# Reading binder edits against an SCP2 domain

A tryptophan lies among the methionines, leucines and alanines of a largely helical site, with aspartates and an arginine adding charge. The site belongs to our target, an SCP2 domain-containing protein from Actinomycetota, and facing it is a minibinder of 93 residues. None of these binders has been made or assayed; every structure and outcome is a prediction.

Target sequence: MRFLSDEFVSKWGAGDRPALGKGSGLVVIKIDGGPDEKISLTLEFAKGLIVSAYLGSGRGRDLELKIPYELAVELFLRRADPAAEYMKGRLKMSGDMALWLDLLPAWRKLITDGGESKLAGDTTF

Starting binder: SRIVEKKLKRIKEGAKKLLKNLEEYTLDDIRWLANLLAKAGKEIVEKTSRGRIKEGFKEIVKKIEEALKIEDGEEKKKALIEIIKEAVEVIES

The two are predicted to dock like this:
């Protein structure tokens, strides 16, 4: 299945849901430069768990990220640190700093302890 | 202005969360917050009519820019943490 396709997002949201901290809120991730040029991905968190994932921009976003397609691939493969990528200028962020700070340690723990996503072997880029 | 007050509130909330849970954050996380603080601080300095906030954030931005040039990671981390504490004090005083 193709990365960020409807099928991918549906399977990723249903099966591969890492616990990402303690935060609740809605995150919109805008991804540019891929096969579909511009994609928005919406993740809804409740108490650190992804409870909804879908293509498109959710209403009432608390946090917005802008990243190139290549970085989205690296983050999915658990090979990039969002704070480091912000410092390099590849990741742009606006909105709720407290939600972001809730997500950062959990993401790093996912990189360190979580291995690859179960979907990685079935995904084309 | 409402934009400046929203930025001050967000800075305070984020800074306090980081300071309360320092052991959970890496140098890169602290550098991230410091960079965002400096960027927001420059906008606050430019737009605020509150003289104490303006002068406080001029100093904060200058200190951040200097601390980011520190080569030793542990010294940089300590310096940035102190500056983040100072920013909270400026907002709350």
């Amino acid at each position: 299945m193709r990365f960020l396709s409807d099928e991918f997002v549906s399977k990723w949201g249903a099966g591969d849901r890492p616990a990402l901290g303690k935060g609740s809120g809605l995150v919109v991730i805008k991804i540019d430069g891929g096969p579909d040029e511009k994609i928005s991905l919406t993740l809804e968190f409740a108490k650190g768990l992804i409870v909804s994932a879908y293509l498109g921009s959710g209403r009432g976003r608390d946090l917005e990220l802008k990243i190139p397609y290549e970085l989205a691939v690296e983050l999915f493969l658990r090979r990039a640190d969002p704070a480091a990528e912000y410092m390099k200028g590849r990741l742009k962020m606006s909105g709720d700093m407290a939600l972001w700070l809730d997500l950062l340690p959990a993401w790093r723990k996912l990189i360190t302890d979580g291995g690859e996503s179960k979907l990685a072997g079935d995904t084309t880029f | 202005s409402r934009i400046v007050e929203k930025k001050l509130k967000r800075i305070k909330e984020g800074a306090k969360k980081l300071l309360k849970n320092l052991e959970e954050y890496t140098l890169d996380d602290i550098r991230w917050l410091a960079n965002l603080l400096a960027k927001a601080g420059k906008e606050i300095v430019e737009k605020t009519s509150r003289g104490r906030i303006k002068e406080g954030f001029k100093e904060i931005v200058k200190k951040i820019e200097e601390a980011l040039k520190i080569e030793d990671g542990e010294e940089k981390k300590k310096a940035l943490i102190e500056i983040i504490k100072e920013a909270v004090e400026v907002i709350e005083s």

The binder presents its first helix, its second helix and the loop between them. Each candidate is made from, and compared with, the best design so far, which we call the template.

## 1. D28->V/W32->V

Q: How would you characterise the binding outcome of D28->V/W32->V?

A: Improved binding is predicted, and this candidate becomes the template. Both edits lie in helix 2. Binder V28 rests on target A83, as the aspartate does. Binder W32 reaches target Y86, M93, M97, W100 and L101, whereas V32 sits against A83, Y86 and M87. Binder N35 and L36 now meet target Y86, N35 with a hydrogen bond. Less bulk may let the helix settle, or valine may suit the nonpolar alanine better, but neither edit can be credited alone.

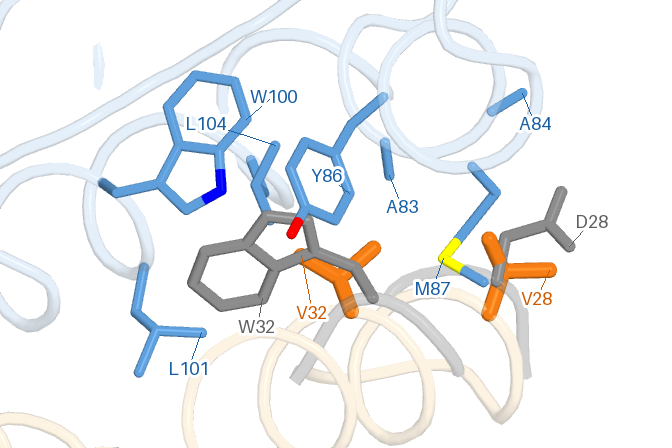
D28->V/W32->V, with old side chains in gray, new ones in orange, and target residues including A83, Y86, M87 and W100 in blue. Only one of the repeated predictions is pictured each time, with dashes for its possible hydrogen bonds; the discussion ignores those that don't recur across predictions.

## 2. L36->M

Q: How does L36->M stack up against the template?

A: Behind it in predicted binding. In helix 2, methionine keeps the leucine's contacts with target Y86, M93 and M97 and adds W100, which binder V32 now touches too. The added contacts do not explain the setback; perhaps leucine's shape fits better than a longer, more flexible chain.

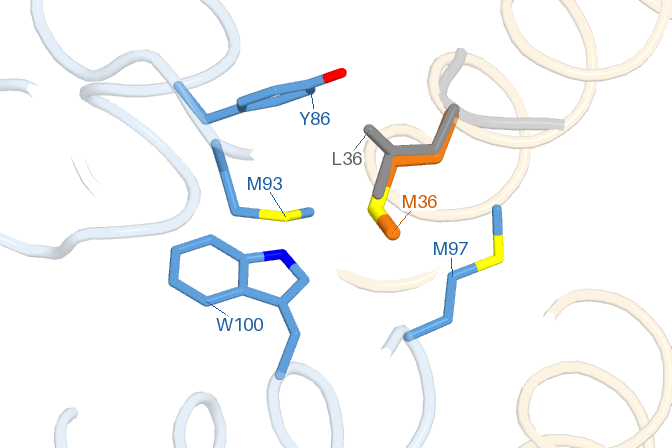
L36->M beside target Y86, M93, M97 and W100.

## 3. G14->L

Q: What does G14->L do to the interaction with the target?

A: It loosens the modelled interaction. The helix 1 glycine only grazes target M97, A98 and L101. Leucine presses against M97 and A98, and binder K17 gains target L101, but other pairings slip: binder R10 with target G95, binder L18 with target L101, and the packing of binder K17 against target D102. The extra bulk probably nudges the helix out of place.

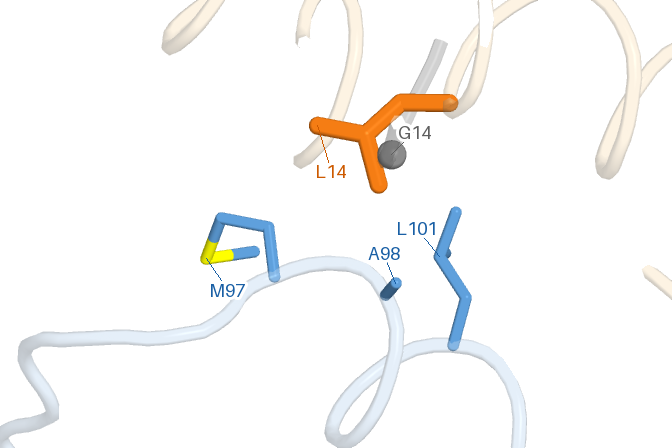
G14->L facing target M97, A98 and L101.

## 4. Y25->I

Q: What binding outcome would you expect from Y25->I?

A: Severely impaired binding is predicted. In the binder's loop, Y25 lies against target L101 and P105 and hydrogen-bonds to the L101 backbone. With isoleucine, the binder cannot be placed reliably. Isoleucine has neither the ring nor the hydroxyl, and either loss could matter.

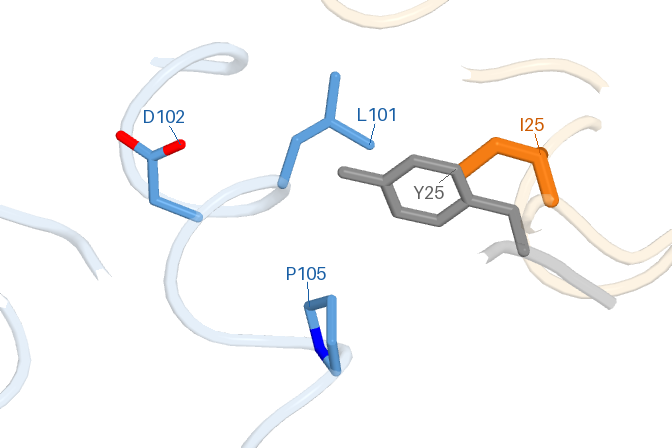
Y25->I near target L101, D102 and P105.

## 5. L36->F

Q: Where does L36->F stand relative to the template?

A: Behind it, by prediction. Phenylalanine keeps target M93 and M97 but gives up Y86. Along helix 2, binder L33 trades target L101 for M97, and binder V32 gains target W100. As with methionine, greasiness is not enough, which suggests a preference for leucine's shape.

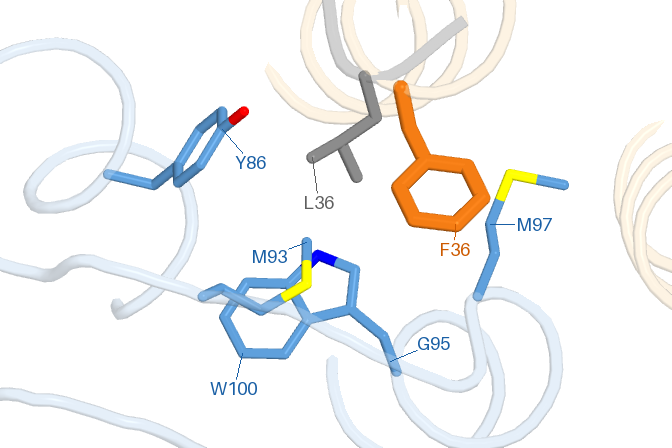
L36->F among target Y86, M93, M97 and W100.

## 6. V32->S

Q: What happens to the interaction with V32->S?

A: Nothing notable; the predicted interaction holds, and the template keeps valine. Serine retains target Y86, lets go of A83 and M87, and hydrogen-bonds to W100. Binder L33 gains target M97, while binder R10 leaves target G95. The new polar bond may offset the lost packing.

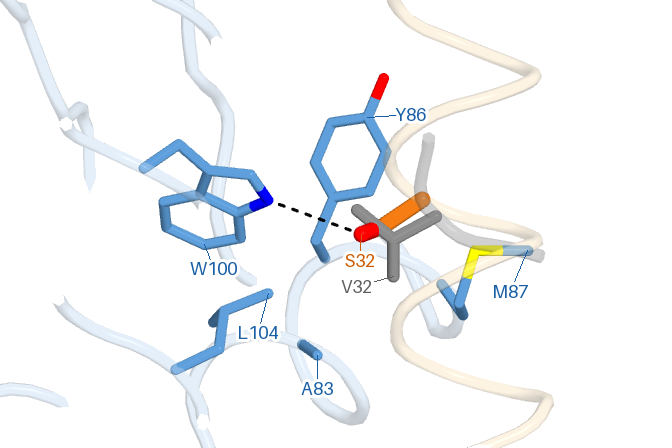
V32->S with target A83, Y86, M87 and W100.

## 7. E13->I

Q: How would you describe binding after E13->I?

A: Impaired, in the prediction. In helix 1, binder E13 sits near target D96, negative charge beside negative charge. Isoleucine removes that pairing and just brushes target A98, while binder V32 gains target W100. The contacts leave the decline unexplained, though a greasy, beta-branched residue may be costly at a helical position with little to bury it.

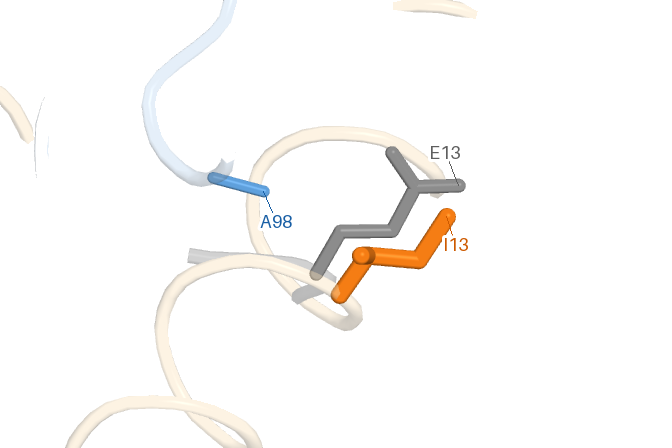
E13->I next to target A98.

## 8. D29->G/L33->V

Q: How does D29->G/L33->V compare with the template?

A: Far behind it in computed binding. In the template's helix 2, D29 touches target L104 and forms a salt bridge with R108, while binder L33 leans on target L101. The candidate has no dependable bound structure. Glycine cannot form the bridge and valine has less reach, but we cannot divide the blame.

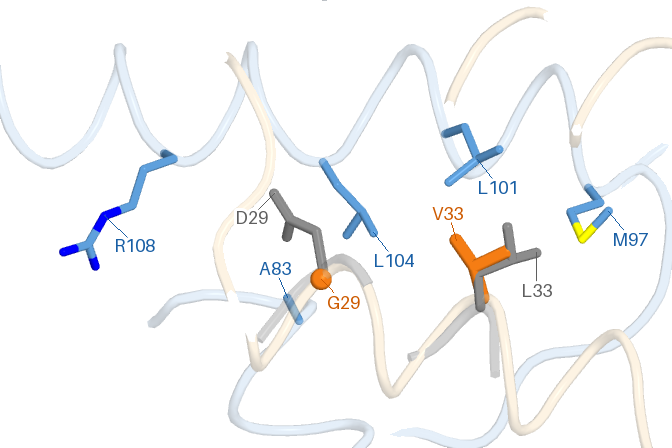
D29->G/L33->V opposite target M97, L101, L104 and R108.

## 9. D29->S

Q: What does D29->S do to the interaction?

A: It is predicted to loosen it drastically, leaving the binder's placement uncertain. This time position 29 changes alone. Serine is polar but neutral, so the likely loss is the charge that pairs with target R108.

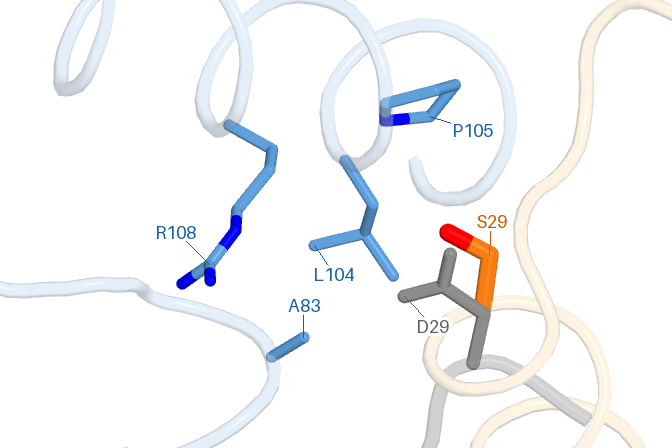
D29->S near target L104, P105 and R108.

## 10. V32->F

Q: What is the binding outcome of V32->F?

A: Greatly impaired binding is expected. Valine fits against target A83, Y86 and M87, whereas phenylalanine yields no trustworthy complex. A rigid ring may crowd this spot. Yet the starting binder, with D28, accommodates tryptophan here, so size cannot be the whole explanation.

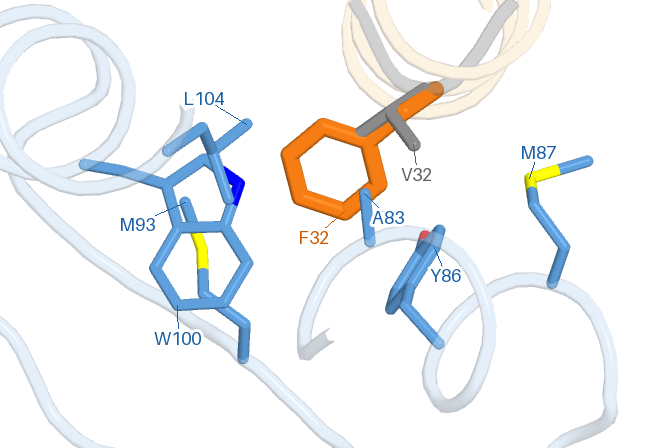
V32->F among target A83, Y86, M87 and W100.

## 11. N35->Y/L36->F

Q: How does N35->Y/L36->F stack up against the template?

A: Behind it in modelled binding. In helix 2, tyrosine exchanges the asparagine's hydrogen bond and packing with target Y86 for contact with M87. Binder F36 also loses target Y86, and binder L33 again moves from target L101 to M97. Since L36->F is unfavorable alone, the tyrosine's share is unclear.

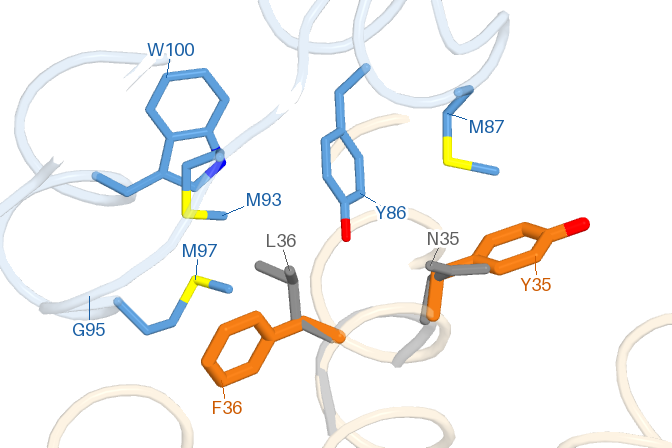
N35->Y/L36->F beside target Y86, M87, M93 and M97.

## 12. L18->I

Q: How does L18->I affect the interaction?

A: Hardly at all; it is predicted to hold, and leucine stays. Both isomers reach from helix 1 to target L101, so this contact seems tolerant of where the side chain branches.

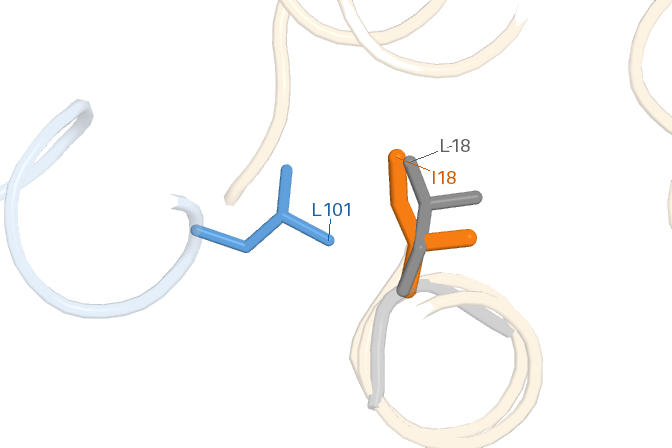
L18->I facing target L101.

## 13. E24->W

Q: How would you characterise binding with E24->W?

A: Essentially unchanged, by prediction, and the edit is not kept. The loop glutamate skims target P105, while tryptophan lies against it. Binder K17 and L33 gain target L101 and M97, respectively. However, binder R10 and T26 lose target G95 and R108, and binder N35 loses its hydrogen bond to target Y86. Gains and losses plausibly cancel.

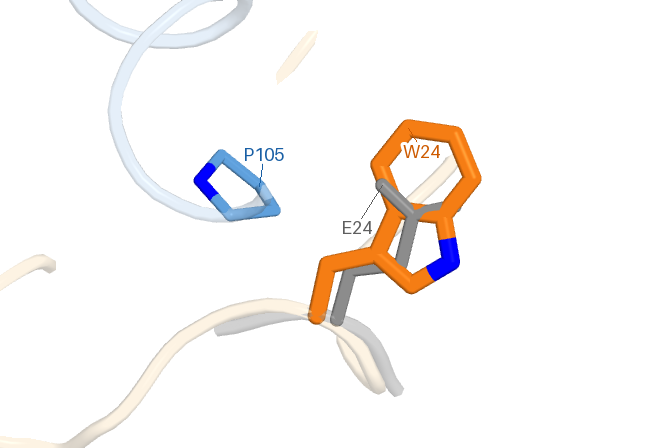
E24->W beside target P105.

## 14. K17->I

Q: Where does K17->I stand against the template?

A: Roughly level in predicted binding, so lysine remains. From helix 1, K17 touches target A98 and forms a salt bridge with D102. Isoleucine keeps A98 and takes up L101, while binder T26 and N35 part from target R108 and Y86. Nonpolar packing may compensate for this salt bridge.

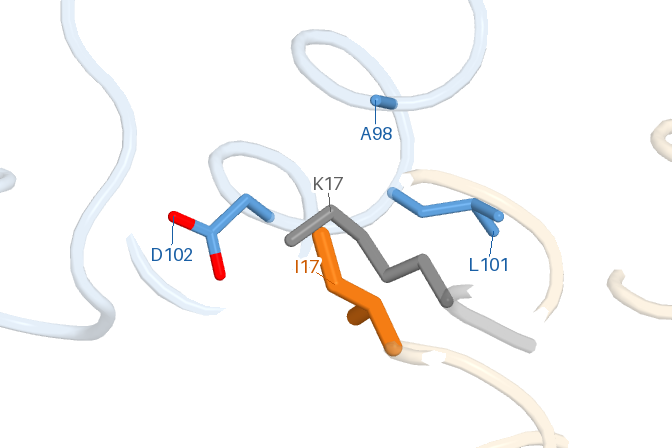
K17->I with target A98, L101 and D102.

## 15. R10->K

Q: What does R10->K do to the interaction?

A: It loosens the computed interaction. The helix 1 arginine lies against target G95; lysine instead forms a salt bridge with target D96, and binder N35 loses its hydrogen bond to target Y86. An exposed salt bridge competes with water and may not repay those losses.

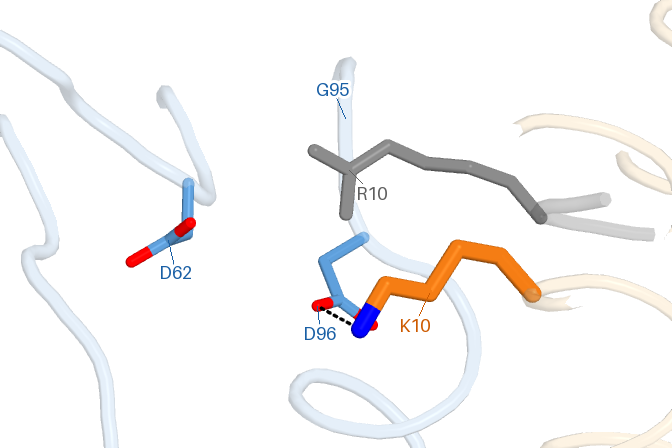
R10->K near target D62, G95 and D96.

## 16. E13->N

Q: What binding outcome would you expect from E13->N?

A: Greatly improved binding is predicted, and this candidate becomes the template. Asparagine removes the negative charge near target D96 and only brushes A98. Binder V32 gains target W100 and binder L33 gains target M97, although binder N35 loses its hydrogen bond to target Y86. Isoleucine removes the same charge and fares worse, so the position appears to want a side chain that is both neutral and polar.

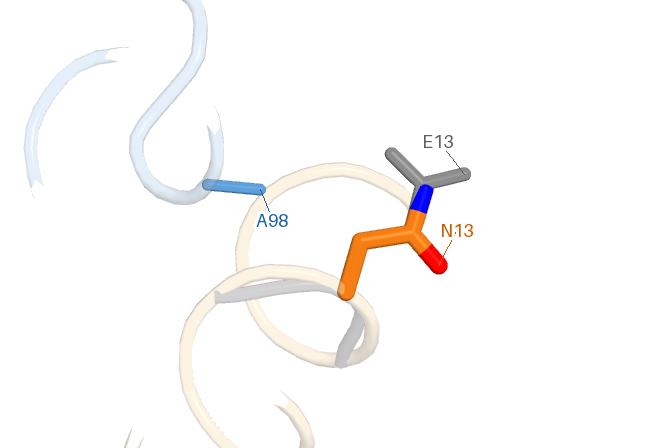
E13->N next to target A98.

## 17. D29->T/V32->Y

Q: How does D29->T/V32->Y compare with the template?

A: Far behind it, by prediction, with no reliable bound arrangement. Threonine lacks the charge that pairs binder D29 with target R108. Tyrosine puts a ring where valine meets target A83, Y86, M87 and W100. Given D29->S and V32->F, either edit could be responsible.

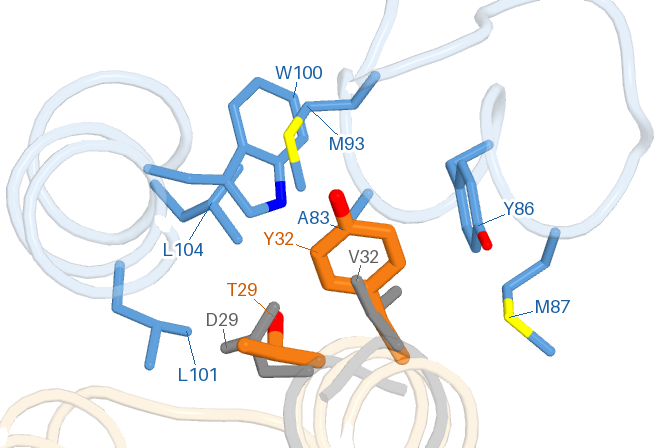
D29->T/V32->Y opposite target A83, Y86, M87, W100 and L104.

## 18. D29->E

Q: What happens to the interaction with D29->E?

A: It is predicted to tighten, and the edit joins the template. Glutamate keeps the salt bridge to target R108 and the contact with L104, and extends to P105. The backbone of binder E24 now hydrogen-bonds to target R108, binder N35 regains its bond to target Y86, and binder V32 trades target W100 for L104. The longer reach seems to outweigh a closer approach to the like-charged target D81 and a lost contact between binder R10 and target D96.

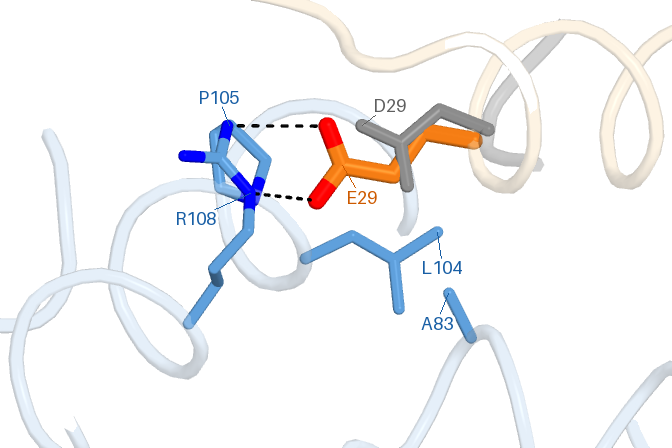
D29->E near target A83, L104, P105 and R108.

## What this target wants

The best design is candidate 18, carrying E13->N/D28->V/D29->E/W32->V. Its predicted binding is far better than the start's, and its interface is modelled with confidence.

Final binder: SRIVEKKLKRIKNGAKKLLKNLEEYTLVEIRVLANLLAKAGKEIVEKTSRGRIKEGFKEIVKKIEEALKIEDGEEKKKALIEIIKEAVEVIES

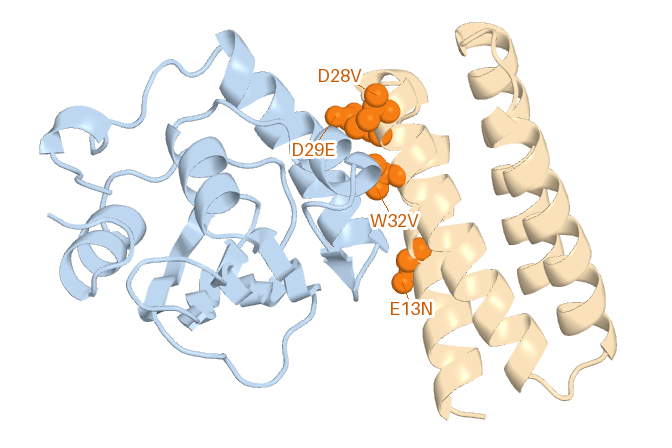
The whole final complex, with the target in pale blue, the binder in pale orange and side chains that differ from the start as orange spheres.

The predictions favor a binder anchored by tyrosine at 25, against target L101 and P105, and an acid at 29, preferably glutamate, paired with target R108. Along binder helix 2, they favor a small residue at 32, valine or serine, and leucine at 36 against target Y86, M93 and M97. Binder V28 and N35 belong to the best design, though neither position is varied alone. On helix 1, they favor arginine over lysine at 10, neutral and polar asparagine at 13, and glycine over leucine at 14. Binder positions 17, 18 and 24 tolerate the replacements tried.

The same predictions warn against losing the binder's tyrosine at 25 or its charge at 29, placing an aromatic ring at 32, using methionine or phenylalanine at 36, and having glutamate or isoleucine at 13.